The target was a MerR family transcriptional regulator from Desulfovibrionales, possibly a single domain of the protein. Its binding site combined a helical surface with neighbouring loops, and the binder was a 114-residue nanobody.

Target sequence: MPYGGIRIVESELPIRSELLGWSQFIELTGLHPSRIGELIDMGWLEPVLSGEDYLFRKRDVYRLRKFQRLCQDFGLSSTGGSIIVDLLERIEVLEREVRQLRRLL

Starting nanobody: QVQLVETGGGLVQPGGSLRLSCTASGFTSTSGFMTWYRQAPGKQRELVAVIGILSGRTNYTDSVRGRFTISRDNTKNMVYLQMNSLKPEDTAVYYCNVQNSSSWGQGTQVTVSS

A model of the two together, with the target as the first chain:
Amino acid sequence: MPYGGIRIVESELPIRSELLGWSQFIELTGLHPSRIGELIDMGWLEPVLSGEDYLFRKRDVYRLRKFQRLCQDFGLSSTGGSIIVDLLERIEVLEREVRQLRRLL
Amino acid sequence: QVQLVETGGGLVQPGGSLRLSCTASGFTSTSGFMTWYRQAPGKQRELVAVIGILSGRTNYTDSVRGRFTISRDNTKNMVYLQMNSLKPEDTAVYYCNVQNSSSWGQGTQVTVSS
Repeated sequence: MPYGGIRIVESELPIRSELLGWSQFIELTGLHPSRIGELIDMGWLEPVLSGEDYLFRKRDVYRLRKFQRLCQDFGLSSTGGSIIVDLLERIEVLEREVRQLRRLL
Repeated sequence: QVQLVETGGGLVQPGGSLRLSCTASGFTSTSGFMTWYRQAPGKQRELVAVIGILSGRTNYTDSVRGRFTISRDNTKNMVYLQMNSLKPEDTAVYYCNVQNSSSWGQGTQVTVSS
């Protein structure tokens, strides 16, 4: 393998989330590598530094798939798409908090 | 095609310093990241340091944090690795890369002899 192979080392890490290699992450998100690189450069996507390589959290697959759909549907830049995904996540948190408060009433 | 040329390796005593340089010819992206990797004989290549091309954000593997500094010259498309407080376990061939591309340079040998 020209890239030295990619391994998922989920059971051997203290991290609770499952981890993916570069090639698996590209395949599951459907994003071009240059776009993923841009999101890392921006600090919006934060890979896990393993002693062997960059690894990616499975939870970030969902975030990046949503990012990709929004950018495609609305013609957004990476900055615009990332802001909207963050706002949607905040709305989800607030809706959950409202539901919890309504149960107290 | 991206061509990568690493320079600056050599033989140093423990506690010594070296500065590695990498030239990435043919790389035209204005964002993304560049990395330094190293590979000791008989071991898998391991990541050492990362720098964001536009942001300048850096990160390091734990074994080198506080001893190594990655930096970039925006005007010359070059990346550097300043290596201080070198240890025998830092002995390896060092490689730079751009965005985990399949293109690799020849690397530069760093040997820290006790």

All structures and outcomes were computed predictions, untested by experiment. Numbering ran sequentially along each chain and followed no antibody scheme. Each variant was made from, and compared with, the parent sequence (the best design at that point), which was retained unless stated otherwise.

## Variant 1: Q99I

Binder Gln99, in CDR3, only grazed target Trp22, Pro33, Ser34 and Gly37. With Q99I, the nanobody was predicted to bind much less readily. No reliable pose emerged. Those light contacts did not explain the loss, although a β-branched hydrophobic residue may have suited the loop poorly.

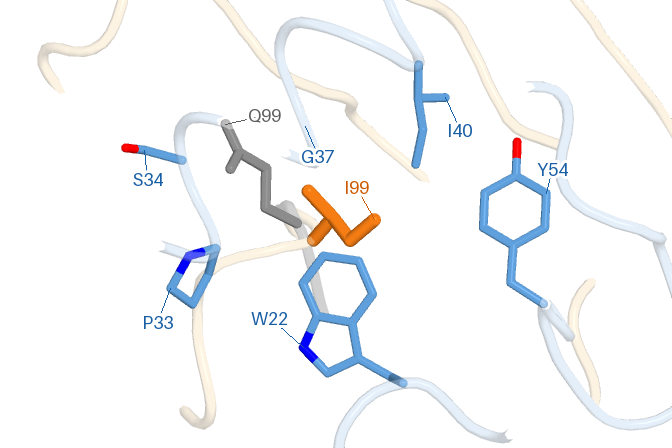
Q99I overlaid on the parent pose near target Trp22, Pro33 and Ser34, with the old side chain gray, the new one orange and target residues blue. The close-ups each come from a single predicted structure, whose polar contacts are dashed; the discussion ignores those that don't recur across predictions.

## Variant 2: N59M

Binder Asn59, in CDR2, rested against target Leu49. N59M was a roughly neutral substitution for predicted binding. The longer methionine also reached target Pro47. Binder Thr35 gained a hydrogen bond to target Tyr54 while binder Tyr37 lost one to target Asp53, so gains and losses may have cancelled.

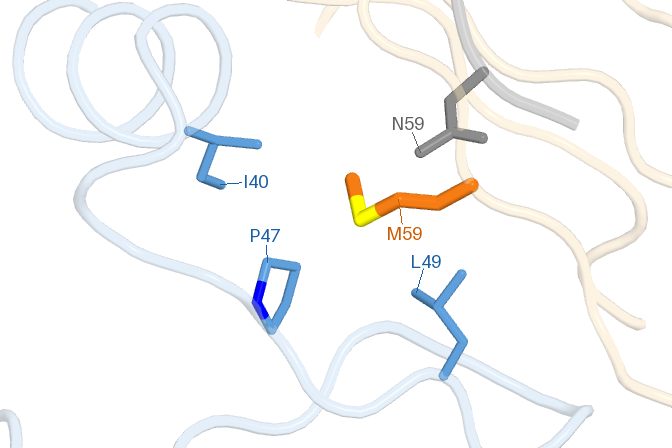
N59M beside target Ile40, Pro47 and Leu49.

## Variant 3: F33W

Binder Phe33, in CDR1, packed against target Trp22, Gly37, Ile40 and Tyr54. In silico, the affinity of F33W fell far below that of the parent sequence. The complex could not be modelled with confidence, suggesting that the larger indole overfilled this hydrophobic patch.

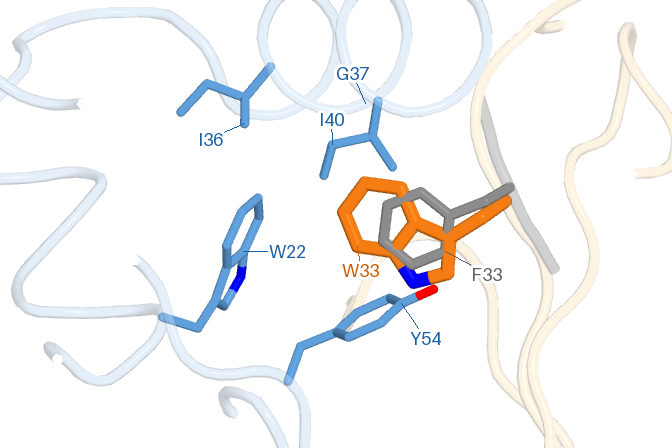
F33W among target Trp22, Gly37, Ile40 and Tyr54.

## Variant 4: I53Y, N100G, S101A

The backbone of binder Ile53 hydrogen-bonded to target Asp41, binder Asn100 lay against target Trp22, and binder Ser101 had no steady contact. Carrying all three substitutions, the nanobody was expected to bind far less readily, and its placement was uncertain. Glycine removed the side chain facing Trp22, but no single cause was isolated.

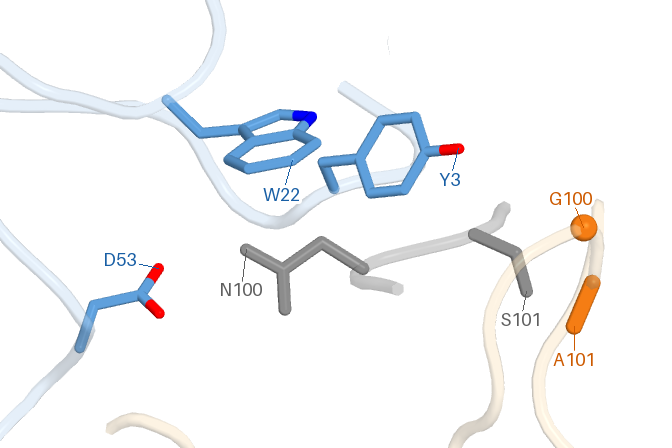
N100G and S101A overlaid on the parent pose near target Tyr3, Trp22 and Asp53.

## Variant 5: G32P

Binder Gly32, in CDR1, made a backbone hydrogen bond to target Asp41. G32P was a major downgrade to modelled binding and left no dependable pose. Proline lacks an amide hydrogen and restricts the backbone, either of which could have disrupted that bond.

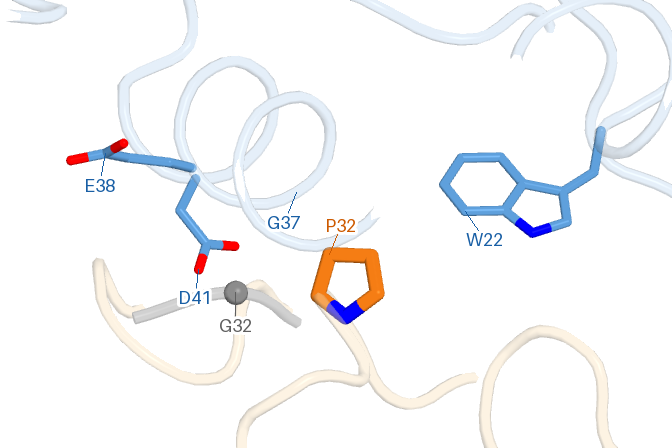
G32P near target Gly37, Glu38 and Asp41.

## Variant 6: S31Y, I53V, N100M

Binder Ser31 brushed target Glu38 and Asp41, while binder Ile53 bonded to Asp41 through its backbone and binder Asn100 touched target Trp22. Computed affinity was about on par with the parent sequence. Tyr31 packed against Glu38, Val53 kept the backbone bond, and Met100 reached target Tyr54 as well as Trp22. The binder framework also gained contacts with target Glu52 and Asp53, yet these additions brought no clear benefit.

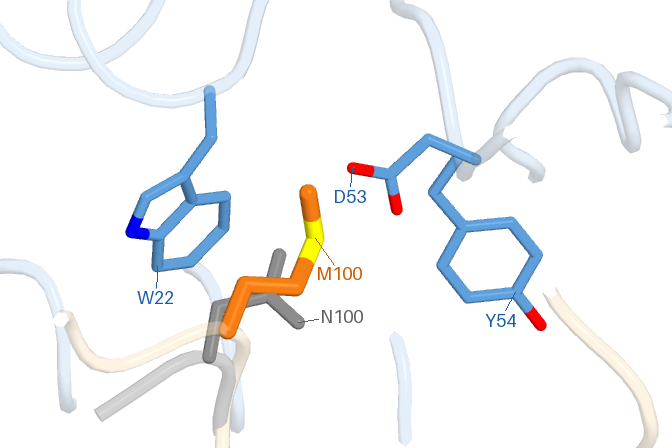
N100M beside target Trp22, Asp53 and Tyr54.

## Variant 7: G32H, N100F, S101I

These substitutions enlarged binder Gly32 (bonded to target Asp41), Asn100 (against target Trp22) and Ser101 (without a steady partner). The nanobody was predicted to engage the target much less readily. No trustworthy pose was found. Crowding near Asp41 was one possible cause, though the CDR3 changes could also have contributed.

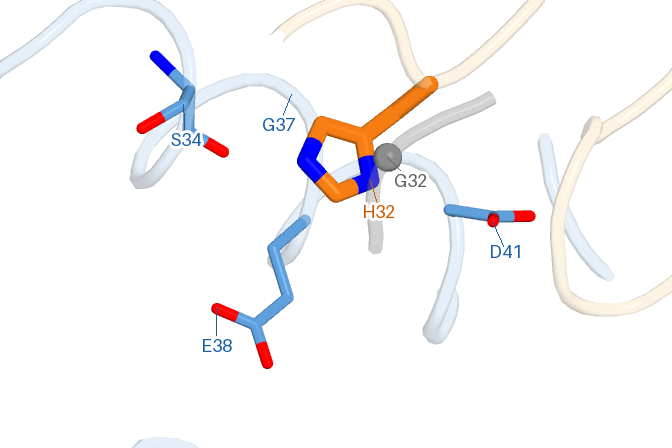
G32H near target Gly37, Glu38 and Asp41.

## Variant 8: S31K, F33V, N100M

Binder Ser31 lay at the edge of target Glu38 and Asp41, binder Phe33 covered the hydrophobic patch, and binder Asn100 met only target Trp22. The combination was an upgrade to predicted binding and became the parent sequence.

Lys31 packed against acidic Glu38 and hydrogen-bonded to target Thr79. Val33 retained only target Ile40, while Met100 spanned target Trp22, Ile40 and Tyr54. Binder Gln99 settled against target Ser34, and binder Arg57 left target Gly43. Variant 6 had also carried Met100 without a gain, so the smaller valine may have given methionine room to fill the patch, or Lys31 may have supplied the benefit.

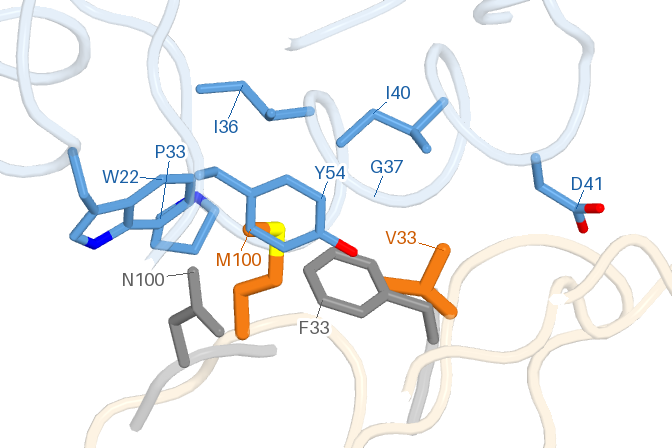
N100M and F33V among target Trp22, Ile36, Ile40 and Tyr54.

## Variant 9: S29T, V50Q, G52S

Binder Ser29 had no steady partner, and binder Val50 and Gly52 lightly touched target Tyr54 and Asp41, respectively. Modelled affinity declined sharply, with no well-defined complex. A polar glutamine beside Tyr54 or an added side chain near Asp41 might have been responsible.

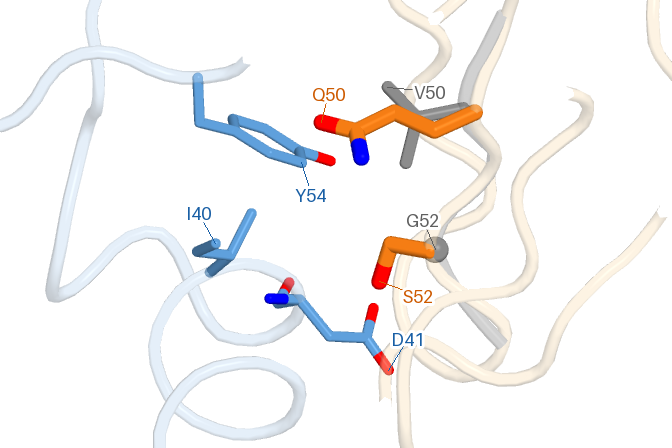
V50Q and G52S overlaid on the parent pose near target Ile40, Asp41 and Tyr54.

## Variant 10: G32S, S55F, N59D

Binder Gly32 and Ser55 both hydrogen-bonded to target Asp41, the serine in several ways, and binder Asn59 contacted target Leu49. This variant was expected to bind far less readily and could not be placed reliably. Phenylalanine removed a hydroxyl suited to Asp41, and aspartate brought charge beside a leucine; either could have hurt, as could the loss of glycine.

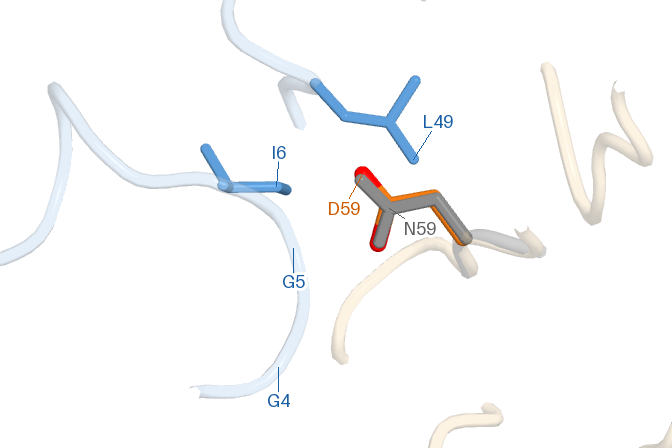
N59D overlaid on the parent pose near target Ile6 and Leu49.

## Variant 11: K31R, I53H, L54R

Binder Lys31 contacted target Glu38 and Thr79, while the backbones of binder Ile53 and Leu54 bonded to target Asp41. The set was a severe downgrade to computed binding and gave no credible pose. Basic residues near an acidic surface were apparently not sufficient, perhaps because the Asp41 bonds depended on loop shape.

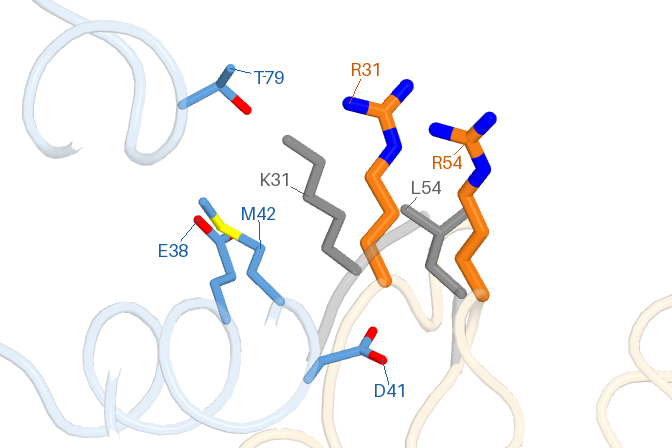
K31R and L54R overlaid on the parent pose near target Glu38, Asp41 and Thr79.

## Variant 12: G52P, I53F, L54A

Binder Gly52 skimmed target Asp41, to which the backbones of binder Ile53 and Leu54 were bonded. In silico, affinity dropped far below that of the parent sequence, and the pose was unresolved. Three consecutive substitutions may have reshaped this CDR2 turn.

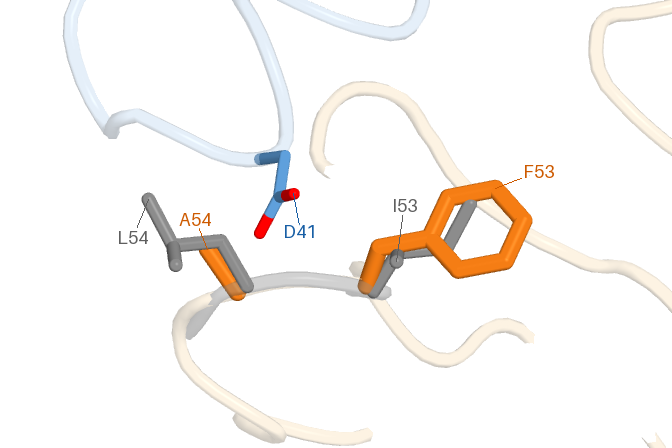
I53F and L54A overlaid on the parent pose beside target Asp41.

## Variant 13: N59R

Binder Asn59 still lay against target Leu49. With N59R, the nanobody was predicted to bind more readily, and this became the parent sequence. Arginine kept the Leu49 contact and added a hydrogen bond to the backbone of target Pro47. Its long aliphatic stem and polar tip probably allowed it to serve both partners.

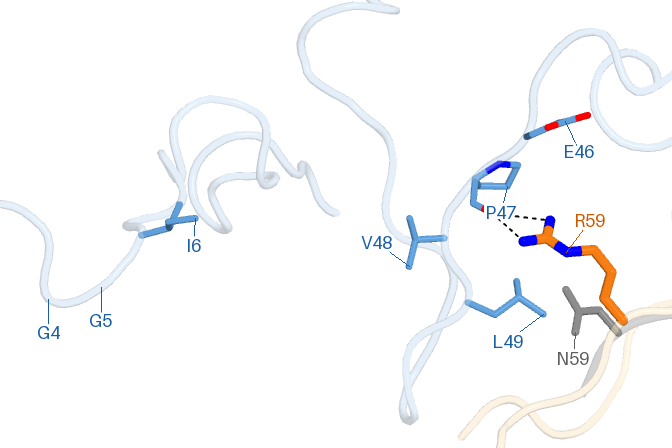
N59R beside target Glu46, Pro47 and Leu49.

## Variant 14: G52K, R59I, Q99H

Binder Gly52 sat at the edge of target Asp41, binder Arg59 engaged target Pro47 and Leu49, and binder Gln99 packed against target Ser34. Together the substitutions were a large downgrade to expected binding, with no convincing pose. Isoleucine could not supply the Pro47 bond, and lysine may have crowded the turn, but their effects were not separated.

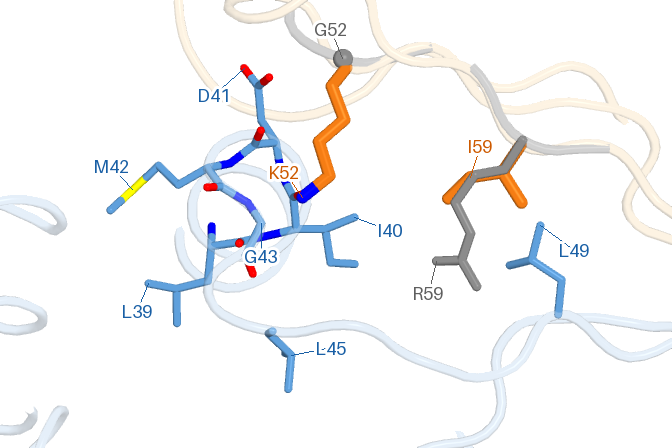
R59I and G52K overlaid on the parent pose near target Ile40, Asp41 and Leu49.

## Variant 15: T35S, L54G, R59M

Binder Thr35 hydrogen-bonded to target Tyr54, the binder Leu54 backbone to target Asp41, and binder Arg59, which lay on target Leu49, to target Pro47. Computed affinity improved, and this variant became the parent sequence.

Met59 exchanged the Pro47 bond for packing across target Ile40 and Leu49. Gly54 preserved the Asp41 bond, while Ser35 only grazed Tyr54. Binder Val33 gained contact with target Gly37 and binder Glu46 with target Glu52, although binder Lys31 lost its bond to target Thr79. Closer nonpolar packing or a more flexible turn may have helped. Methionine alone had been neutral in variant 2, on an earlier parent, so no one substitution could be credited.

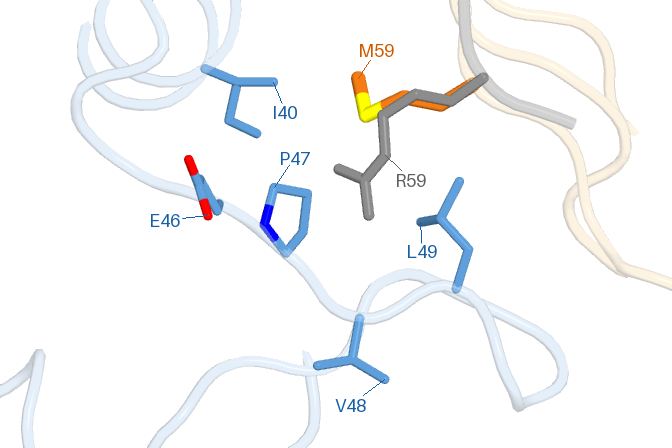
R59M beside target Ile40, Pro47 and Leu49.

## Variant 16: K31S, Q99R, M100S

Binder Lys31 contacted target Glu38, binder Gln99 touched target Ser34, and binder Met100 covered target Trp22, Ile36, Ile40 and Tyr54. The variant was predicted to bind much less readily and lacked a reliable pose. Serine was probably too small and polar to cover that patch, although the other substitutions may have shared responsibility.

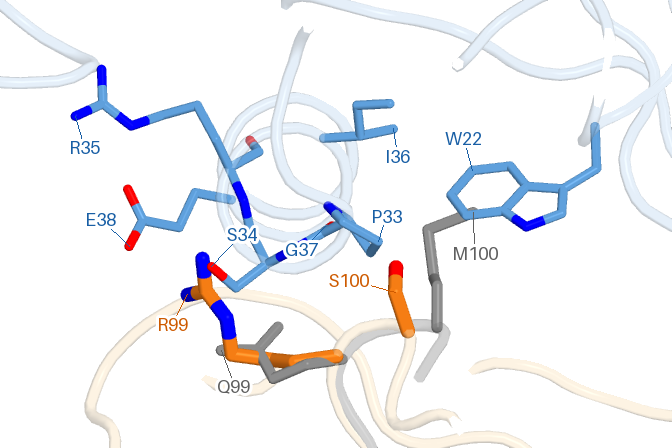
M100S and Q99R overlaid on the parent pose near target Trp22, Ser34 and Ile36.

## Variant 17: M59K

Binder Met59 bridged target Ile40 and Leu49. M59K was a downgrade to modelled binding. Lysine kept Leu49 but lost Ile40, while binder Arg57 gained a hydrogen bond to the backbone of target Asp41. Lysine seemed to offer neither the wider packing of methionine nor the Pro47 bond of arginine.

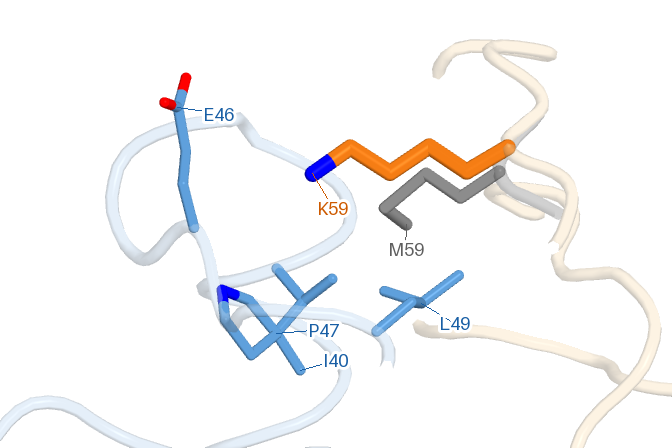
M59K beside target Ile40, Pro47 and Leu49.

## Variant 18: K31R, G32L, V33F

In CDR1, binder Lys31 met target Glu38, binder Gly32 bonded to target Asp41, and binder Val33 packed against target Gly37 and Ile40. In silico, affinity declined steeply, and no pose was dependable. Leucine may have crowded the helix, or the restored phenylalanine may have competed for space with binder Met100.

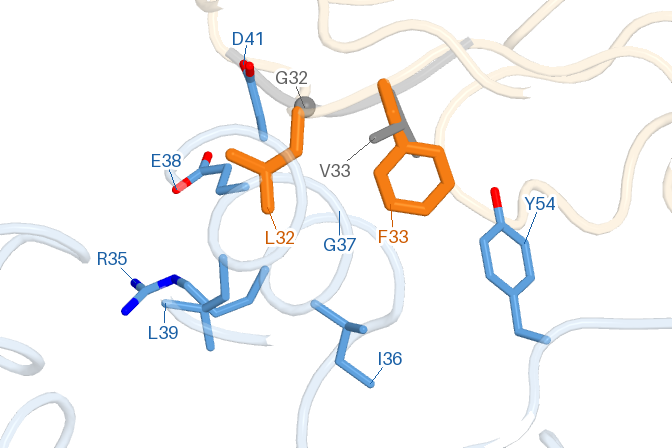
V33F and G32L overlaid on the parent pose near target Gly37, Asp41 and Tyr54.

## Variant 19: G52P, G54A, M59R

Binder Gly52 brushed target Asp41, binder Gly54 bonded to it through the backbone, and binder Met59 lay across target Ile40 and Leu49. The nanobody was expected to bind far less readily.

Pro52 packed against Asp41, Ala54 kept the backbone bond, and Arg59 regained target Pro47 while losing Ile40. Binder Lys31 recovered its bond to target Thr79 and binder Met100 reached target Phe56, but binder Val33 and Ser55 lost packing against target Gly37 and Asp41, respectively. These exchanges hardly explained so large a decline. Since Arg59 had helped earlier, strain from replacing the two glycines was a plausible cause.

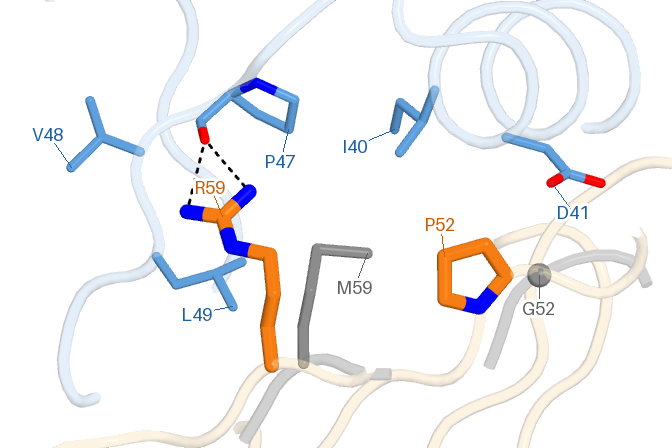
M59R and G52P near target Ile40, Asp41, Pro47 and Leu49.

## Final design and target preferences

Variant 15 was the best design overall, with a confidently modelled interface and far better predicted binding than the starting nanobody. It differed from the start by S31K, F33V, T35S, L54G, N59M and N100M.

Final sequence: QVQLVETGGGLVQPGGSLRLSCTASGFTSTKGVMSWYRQAPGKQRELVAVIGIGSGRTMYTDSVRGRFTISRDNTKNMVYLQMNSLKPEDTAVYYCNVQMSSSWGQGTQVTVSS

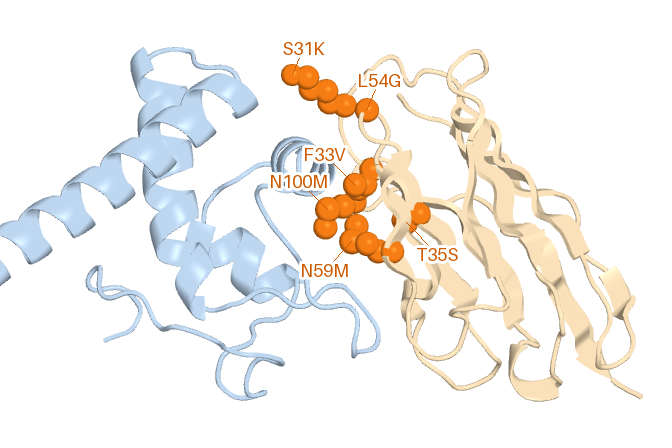
The final complex, with the target pale blue, the binder pale orange and side chains that differ from the start as orange spheres.

The predictions favored a compact polar cradle for target Asp41, formed by the backbones of binder Gly32 and Gly54 together with Ser55. They also favored nonpolar cover of target Trp22, Ile36, Ile40 and Tyr54, provided by a flexible methionine at binder position 100 and a small valine at 33, although these were only tested in combinations. Position 59 suited a long side chain that contacted target Leu49 and a second partner: methionine reaching Ile40, or arginine bonding to Pro47. Binder Lys31 against target Glu38, Gln99 against target Ser34, and framework Tyr37 and Leu47 along the target loop from Leu49 to Tyr54 rounded out the interface.

The predictions disfavored proline at binder position 32, tryptophan at 33, lysine at 59 and isoleucine at 99, each tested alone. Every variant that replaced Gly32, Gly52 or Gln99 had much weaker predicted binding, mostly alongside other substitutions, so the models favored leaving those residues unchanged.